# Side-chain choices for a nanobody against an immunity protein 63 domain

This site asks a binder to cover greasy patches while satisfying the charged groups among them. Its helices set aromatic and aliphatic side chains beside acids and bases, and its loops and strands expose backbone that can accept or donate hydrogen bonds. The target is an immunity protein 63 domain-containing protein from Pseudomonadota, possibly a single domain of it, and the binder is a nanobody. All structures and binding effects here are computed, not measured, and may be mistaken.

Target sequence: MLNIIEIRQKVSDLGTRIKAPRIYSAIPDMSSGDGTPHVEIIEDEYHYVTSERGSETSRKVTKEIDQLLFWIFEDIIFSMANSFELKNRIQNKDSRRLYFTKEIELFKQINPKWVERKKKKIESILKSVPYDDDADKRVELCIKLTNSGYSSENAYEKACEKYPLPIPDND

Starting nanobody: QVQLQESGGGLVEAGGSLRLSCLGSGLISSLKTLGWFRQAPGKEREFVASIEWLEGSTNYADSVKGRFTISRDNAKNTVYLQMSSLKPEDTAVYYCAGKGALGGFVWGQGTQVTVSS

A model of the two together, with the target as the first chain:
């Protein structure tokens, strides 16, 4: 079992490989109440916990340090890859395209085993929620039509006629 | 940059059902988790349910498990809360909320749900 100091050191060391902001290695050991994840070490378990204003919103539990570090880096890499995507956004493309590419690139710099896990998660997501390059345009048209007097249902139907939904891959 | 707008609140009799919607606009993909909190008169805001926007994993407060279902429709940028078997204790203002991976909440304006006995 690692203590919080050792966990922070591992996060700092791995984060250097991807140039993660150093503030991200300051893993809290108690709730800050603002949704920032923290680590609790209880007996032989690592708990990765989020809470808001005293209300617990998530608790993930593992005995394995590798699994805890994976959860921590999923959050760090989410923030970094999302920031990269925002700065480099490709108009009329699903933002997840660039996000997932950058996410995998960052995981490769840390741990090859994590890359395969993340690729499988991405494949599962895309089977049920395929890339949708027209999603923002469809929503914008729906709002415009609703504001001009269409019912919400009719506005959505019209928006889908112009910008069809992608078809899920249900193997 | 992300704005959340709730709808679907109202008055319903005990045992009834209600569906809340939360429409996200702007950079909804910057949020890792979306969900619902509620605040009854004189009480602190409390967690109800959450869903991970990309992966679809859900989490529920014990007081609503089995009665409430959270879901999302990525194509509509919308999160839903289906409430069933409603009780007077569920009376509250319900807030849609979103959270980035490293903290920070974005809140909607809230929608009133009133359950009469």
């Amino acid at each position: 079992m690692l203590n919080i100091i050792e966990i922070r050191q591992k996060v700092s060391d791995l984060g250097t490989r991807i140039k993660a902001p150093r503030i991200y290695s300051a893993i809290p050991d108690m709730s800050s109440g603002d949704g920032t994840p923290h680590v609790e070490i209880i007996e032989d378990e690592y708990h990765y916990v989020t809470s808001e204003r005293g209300s617990e919103t998530s608790r993930k539990v593992t005995k394995e340090i590798d699994q805890l570090l994976f959860w921590i880096f999923e959050d760090i890499i989410f923030s970094m890859a999302n920031s990269f995507e925002l700065k480099n956004r490709i108009q009329n493309k699903d933002s997840r395209r660039l996000y997932f590419t950058k996410e995998i690139e960052l995981f490769k710099q840390i741990n090859p085993k994590w890359v395969e896990r993340k690729k499988k998660k991405i494949e599962s997501i895309l089977k049920s929620v395929p890339y949708d390059d027209d999603a923002d345009k469809r929503v914008e048209l729906c709002i415009k039509l609703t504001n001009s007097g269409y019912s919400s249902e009719n506005a959505y139907e019209k928006a889908c006629e112009k910008y069809p939904l992608p078809i899920p891959d249900n193997d | 940059q992300v704005q959340l707008q709730e709808s679907g609140g109202g008055l319903v009799e005990a045992g009834g059902s209600l569906r809340l919607s939360c429409l996200g606009s702007g950079l909804i993909s910057s949020l890792k988790t979306l969900g619902w909190f509620r605040q009854a008169p004189g009480k602190e805001r409390e967690f109800v349910a959450s869903i991970e926007w990309l992966e679809g994993s859900t989490n529920y407060a014990d007081s609503v498990k089995g009665r409430f279902t959270i879901s999302r429709d990525n194509a509509k940028n919308t999160v839903y809360l289906q409430m069933s078997s409603l009780k007077p204790e569920d009376t509250a203002v319900y807030y849609c909320a979103g959270k980035g991976a490293l903290g920070g909440f974005v809140w909607g304006q809230g929608t009133q749900v009133t359950v009469s006995s």

Numbering runs sequentially along each chain and follows no antibody scheme. Each variant is made from, and compared with, the best design so far, called the template.

## L54V

L54V, in CDR2, is predicted to destabilize the complex severely. The original leucine rests against R96 on a target helix, whereas the valine variant yields no reliable binding model. Valine is shorter and branches nearer the backbone, so it may fail to fill the same space. The template keeps leucine.

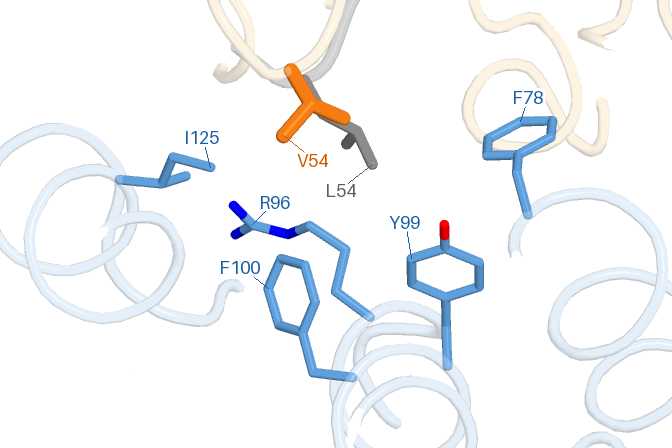
L54V near target F78, R96, Y99, F100 and I125, with the old side chain gray, the new one orange and target residues blue. Throughout, dashed lines are the polar contacts of just the one model drawn; the description keeps to bonds found in a majority of the models.

## N59D

The CDR2 substitution N59D is computed to be unfavorable. Asparagine hydrogen-bonds to the backbone of target T57, on a strand, while aspartate only grazes that residue. The two are similar in shape, but aspartate lacks the amide's hydrogen-bond donor, which probably accounts for the loss. N59 stays.

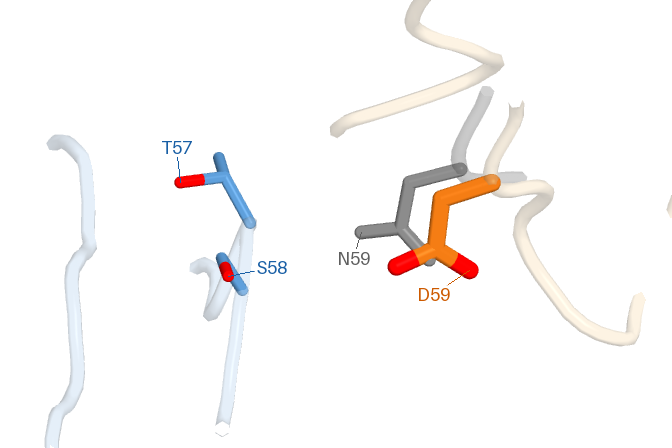
N59D beside target T57 and S58.

## L54E

Glutamate at CDR2 position 54, L54E, is computed to be strongly unfavorable. Leucine's contact with target R96 might suggest room for a salt bridge, but the variant cannot be placed on the target with confidence. Arginine also has a hydrocarbon stem, and this position may need nonpolar contact more than an opposite charge. The substitution is dropped.

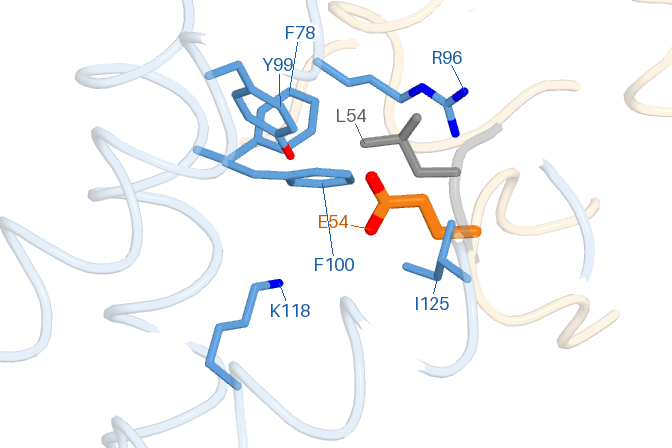
L54E among target F78, R96, Y99, F100, K118 and I125.

## A101G

In CDR3, A101G is predicted to destabilize the complex. Alanine sits against target D75 and F78; glycine merely brushes these, along with P37 and S79. Binder K99 gains a hydrogen bond to the target G35 backbone, but binder G104 loses its backbone bond with D34. The methyl group seems to fill a small space and steady the loop, and it is retained.

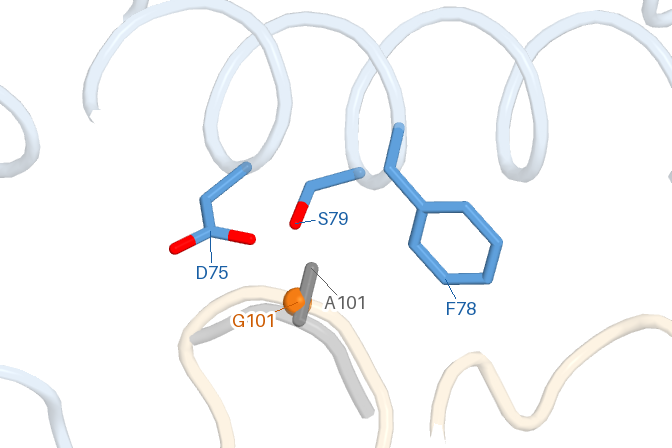
A101G next to target D75, F78 and S79.

## G103Y

G103Y, also in CDR3, is computed to be unfavorable. Glycine lies lightly along the target loop from D34 to P37, and tyrosine makes firmer contact with T36. Meanwhile, binder L54 trades target R96 for F100. That distant change suggests that accommodating the ring shifts the nanobody. The template is unchanged.

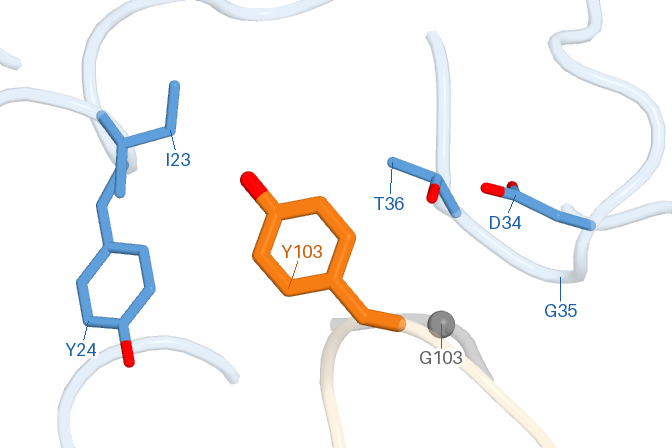
G103Y with target I23, Y24, D34, G35 and T36.

## G103F

Phenylalanine at the same position, G103F, is predicted to destabilize the complex greatly. Glycine's light contact with the target loop gives way to no dependable binding arrangement at all. Both aromatic results suggest that CDR3 needs glycine's small size or backbone freedom here, although the contacts do not explain why phenylalanine fares worse. G103 remains.

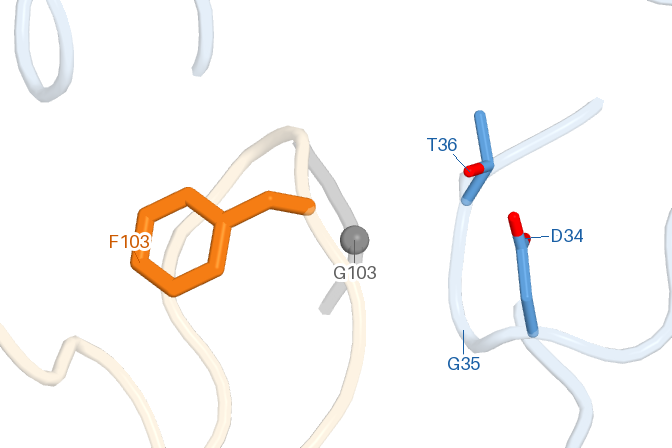
G103F beside target D34, G35 and T36.

## S29W

The CDR1 substitution S29W is predicted to stabilize the complex. Serine offers a hydrogen bond to target S95. Tryptophan also bonds to S95 and additionally lies against N82, E85, S95 and Y99. Its broad ring probably covers helical surface that serine cannot reach, without sacrificing the polar link. This variant becomes the template.

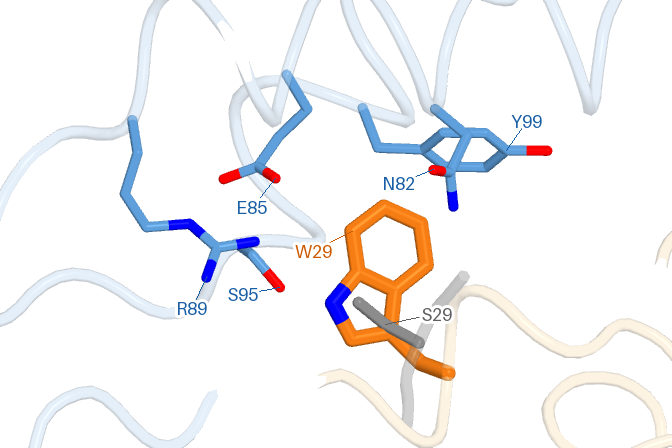
S29W among target N82, E85, R89, S95 and Y99.

## L27Q

L27Q, in CDR1, is computed to be favorable. Leucine contacts target L86, while glutamine lies against the loop residue R89, and binder L54 picks up contact with target Y99. A polar amide may suit these charged surroundings better, though no new hydrogen bond appears to explain the gain. Q27 joins W29 in the template.

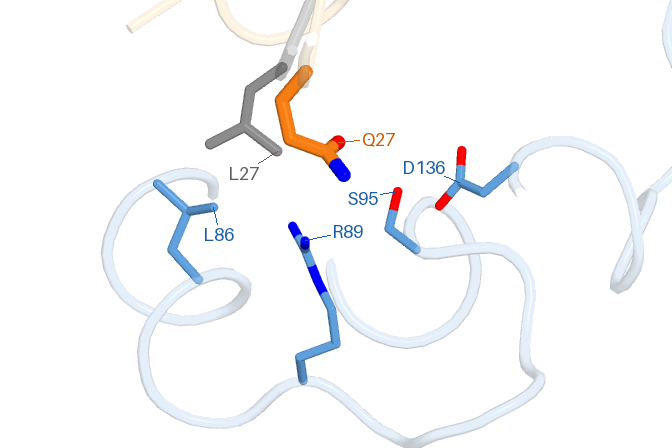
L27Q near target L86, R89, S95 and D136.

## L31I

Exchanging isomers in CDR1 with L31I is computed to be unfavorable. Either side chain only skims target F78, so the differences lie elsewhere. Binder L54 exchanges target Y99 for I125, and binder N59 and K99 lose their hydrogen bonds to the backbones of T57 and G35. Branching nearer the backbone may reshape CDR1 and disturb how the whole nanobody sits. Leucine is kept.

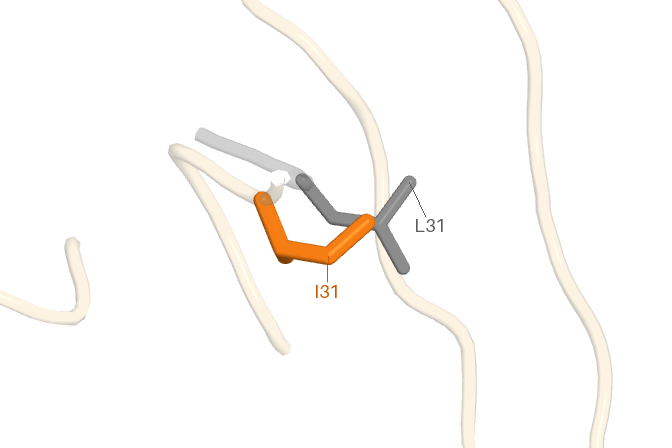
L31I, with no target residue close enough to be drawn.

## S30R

S30R, another CDR1 substitution, is predicted to stabilize the complex. Serine scarcely reaches target F78 and N82. Arginine forms a salt bridge with E85, hydrogen-bonds to N82 and lies along N82 and L86. Its neighbors also engage further: binder Q27 bonds to target D136, and W29 adds contacts with F78 and R96.

These gains apparently outweigh arginine's proximity to the like-charged target R89 and the loss of binder L54's contact with Y99. The template now carries L27Q/S29W/S30R.

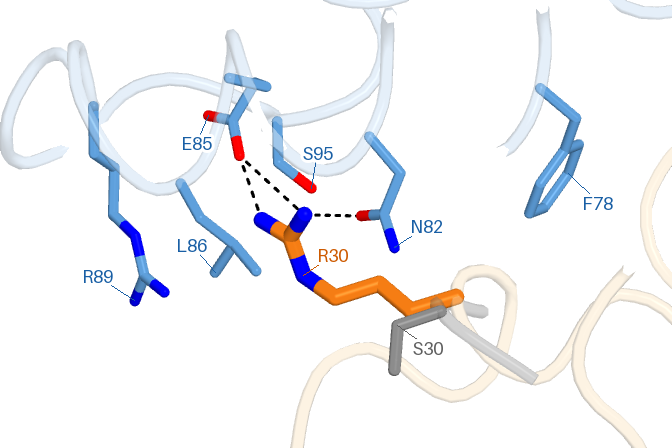
S30R among target F78, N82, E85, L86, R89 and S95.

## L102F

The CDR3 substitution L102F is computed to be roughly neutral. Leucine contacts target Y24, D75, I76 and S79, and its backbone hydrogen-bonds to T36. Phenylalanine preserves all of this and also reaches P37. The space seems to accept either hydrophobic shape without rewarding the extra bulk, so leucine stays.

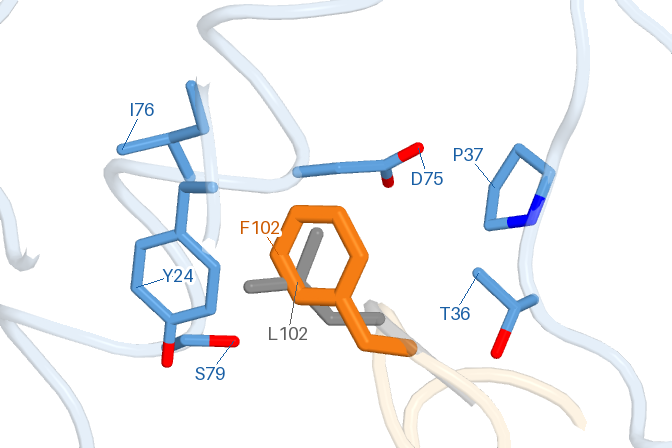
L102F surrounded by target Y24, T36, P37, D75, I76 and S79.

## S50L

With S50L in CDR2, predicted stability is essentially unchanged. Serine is at the edge of contact with target T57, and leucine settles against it. Framework residues F37 and F47 of the binder already cover T57, so further contact may add little. The substitution is not carried forward.

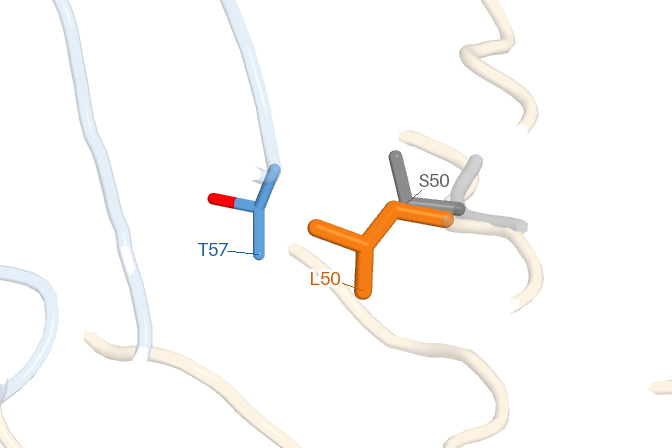
S50L beside target T57.

## L54I

L54I, in CDR2, is predicted to destabilize the complex. Isoleucine contacts target Y99, F100 and I125 in place of leucine's partner, R96. Binder R30 gains a hydrogen bond to the N82 backbone, but W29 loses its contacts with F78 and R96. Taken with valine and glutamate, this suggests that the position needs leucine's particular shape as well as its nonpolar character. L54 is retained.

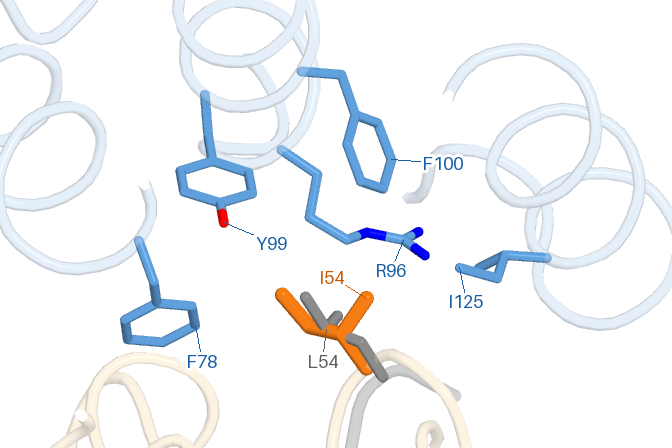
L54I near target F78, R96, Y99, F100 and I125.

## R30M

Replacing the CDR1 arginine with methionine, R30M, is computed to be unfavorable. Methionine still touches target N82, but gives up the hydrogen bond to it, the E85 salt bridge and the L86 contact. Binder Q27 loses its bond to D136, and W29 pulls away from F78 and Y99. Length alone appears insufficient without arginine's charged, hydrogen-bonding tip. The template keeps R30.

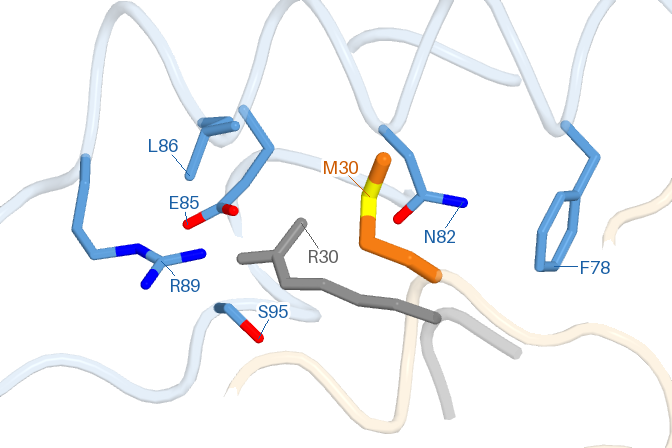
R30M with target F78, N82, E85, L86, R89 and S95.

## R30G

Removing that side chain altogether, R30G, is computed to be strongly unfavorable. Arginine's interactions with target N82, E85 and L86 dwindle to faint contact with F78 and N82. Binder Q27 loses its bond to D136, W29 its contact with F78, and N59 its bond to the T57 backbone. The larger penalty than with methionine suggests that the stem matters too, or that glycine loosens CDR1. Arginine stays.

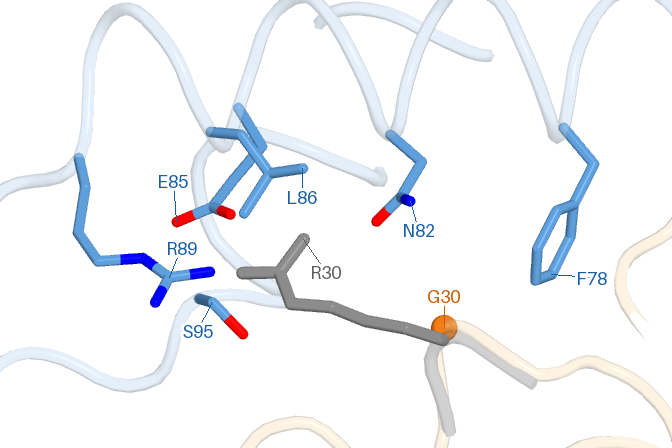
R30G amid target F78, N82, E85, L86, R89 and S95.

## K99T

K99T, in CDR3, is computed to make little difference. Lysine hydrogen-bonds to the target G35 backbone and touches G35 and T50, whereas threonine only brushes D34 and G35. Binder L102 also loses contact with target I76. The contacts do not explain why these losses cost so little. The template retains lysine.

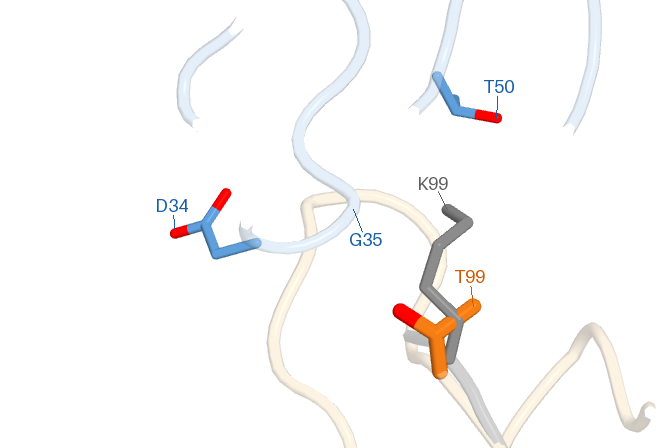
K99T near target D34, G35 and T50.

## The design with L27Q/S29W/S30R

The best design overall carries these three CDR1 substitutions. It is predicted to form a much more stable complex than the starting nanobody, with a confidently modelled interface.

Final nanobody: QVQLQESGGGLVEAGGSLRLSCLGSGQIWRLKTLGWFRQAPGKEREFVASIEWLEGSTNYADSVKGRFTISRDNAKNTVYLQMSSLKPEDTAVYYCAGKGALGGFVWGQGTQVTVSS

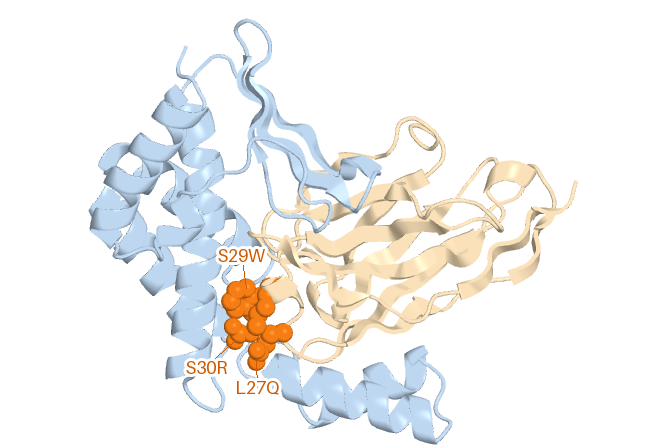
The whole final complex, with the target pale blue, the binder pale orange and side chains that differ from the start as orange spheres.

## What this target wants from a binder

The predictions favor a CDR1 that combines broad surface coverage with polar links. Binder position 29 suits a large aromatic side chain spanning target F78, N82, S95, R96 and Y99. Position 30 suits arginine, which reaches E85 and N82, and position 27 does better with glutamine than leucine.

Elsewhere, they favor keeping leucine at binder positions 31 and 54, a hydrogen-bond donor at 59, alanine at 101 and glycine at 103. Position 102 accepts leucine or phenylalanine, while 50 and 99 tolerate the substitutions tried. The modelled interface also includes salt bridges from binder K32 to target D75 and from E55 to K118 and K121, plus framework contacts with the E52 and T57 region, though none of these binder residues is varied.

The changes predicted to weaken binding, and so to avoid, are branching near the backbone at 31 or 54, acids at 54 or 59, aromatic rings at 103, and removal of the methyl group at 101 or the arginine at 30.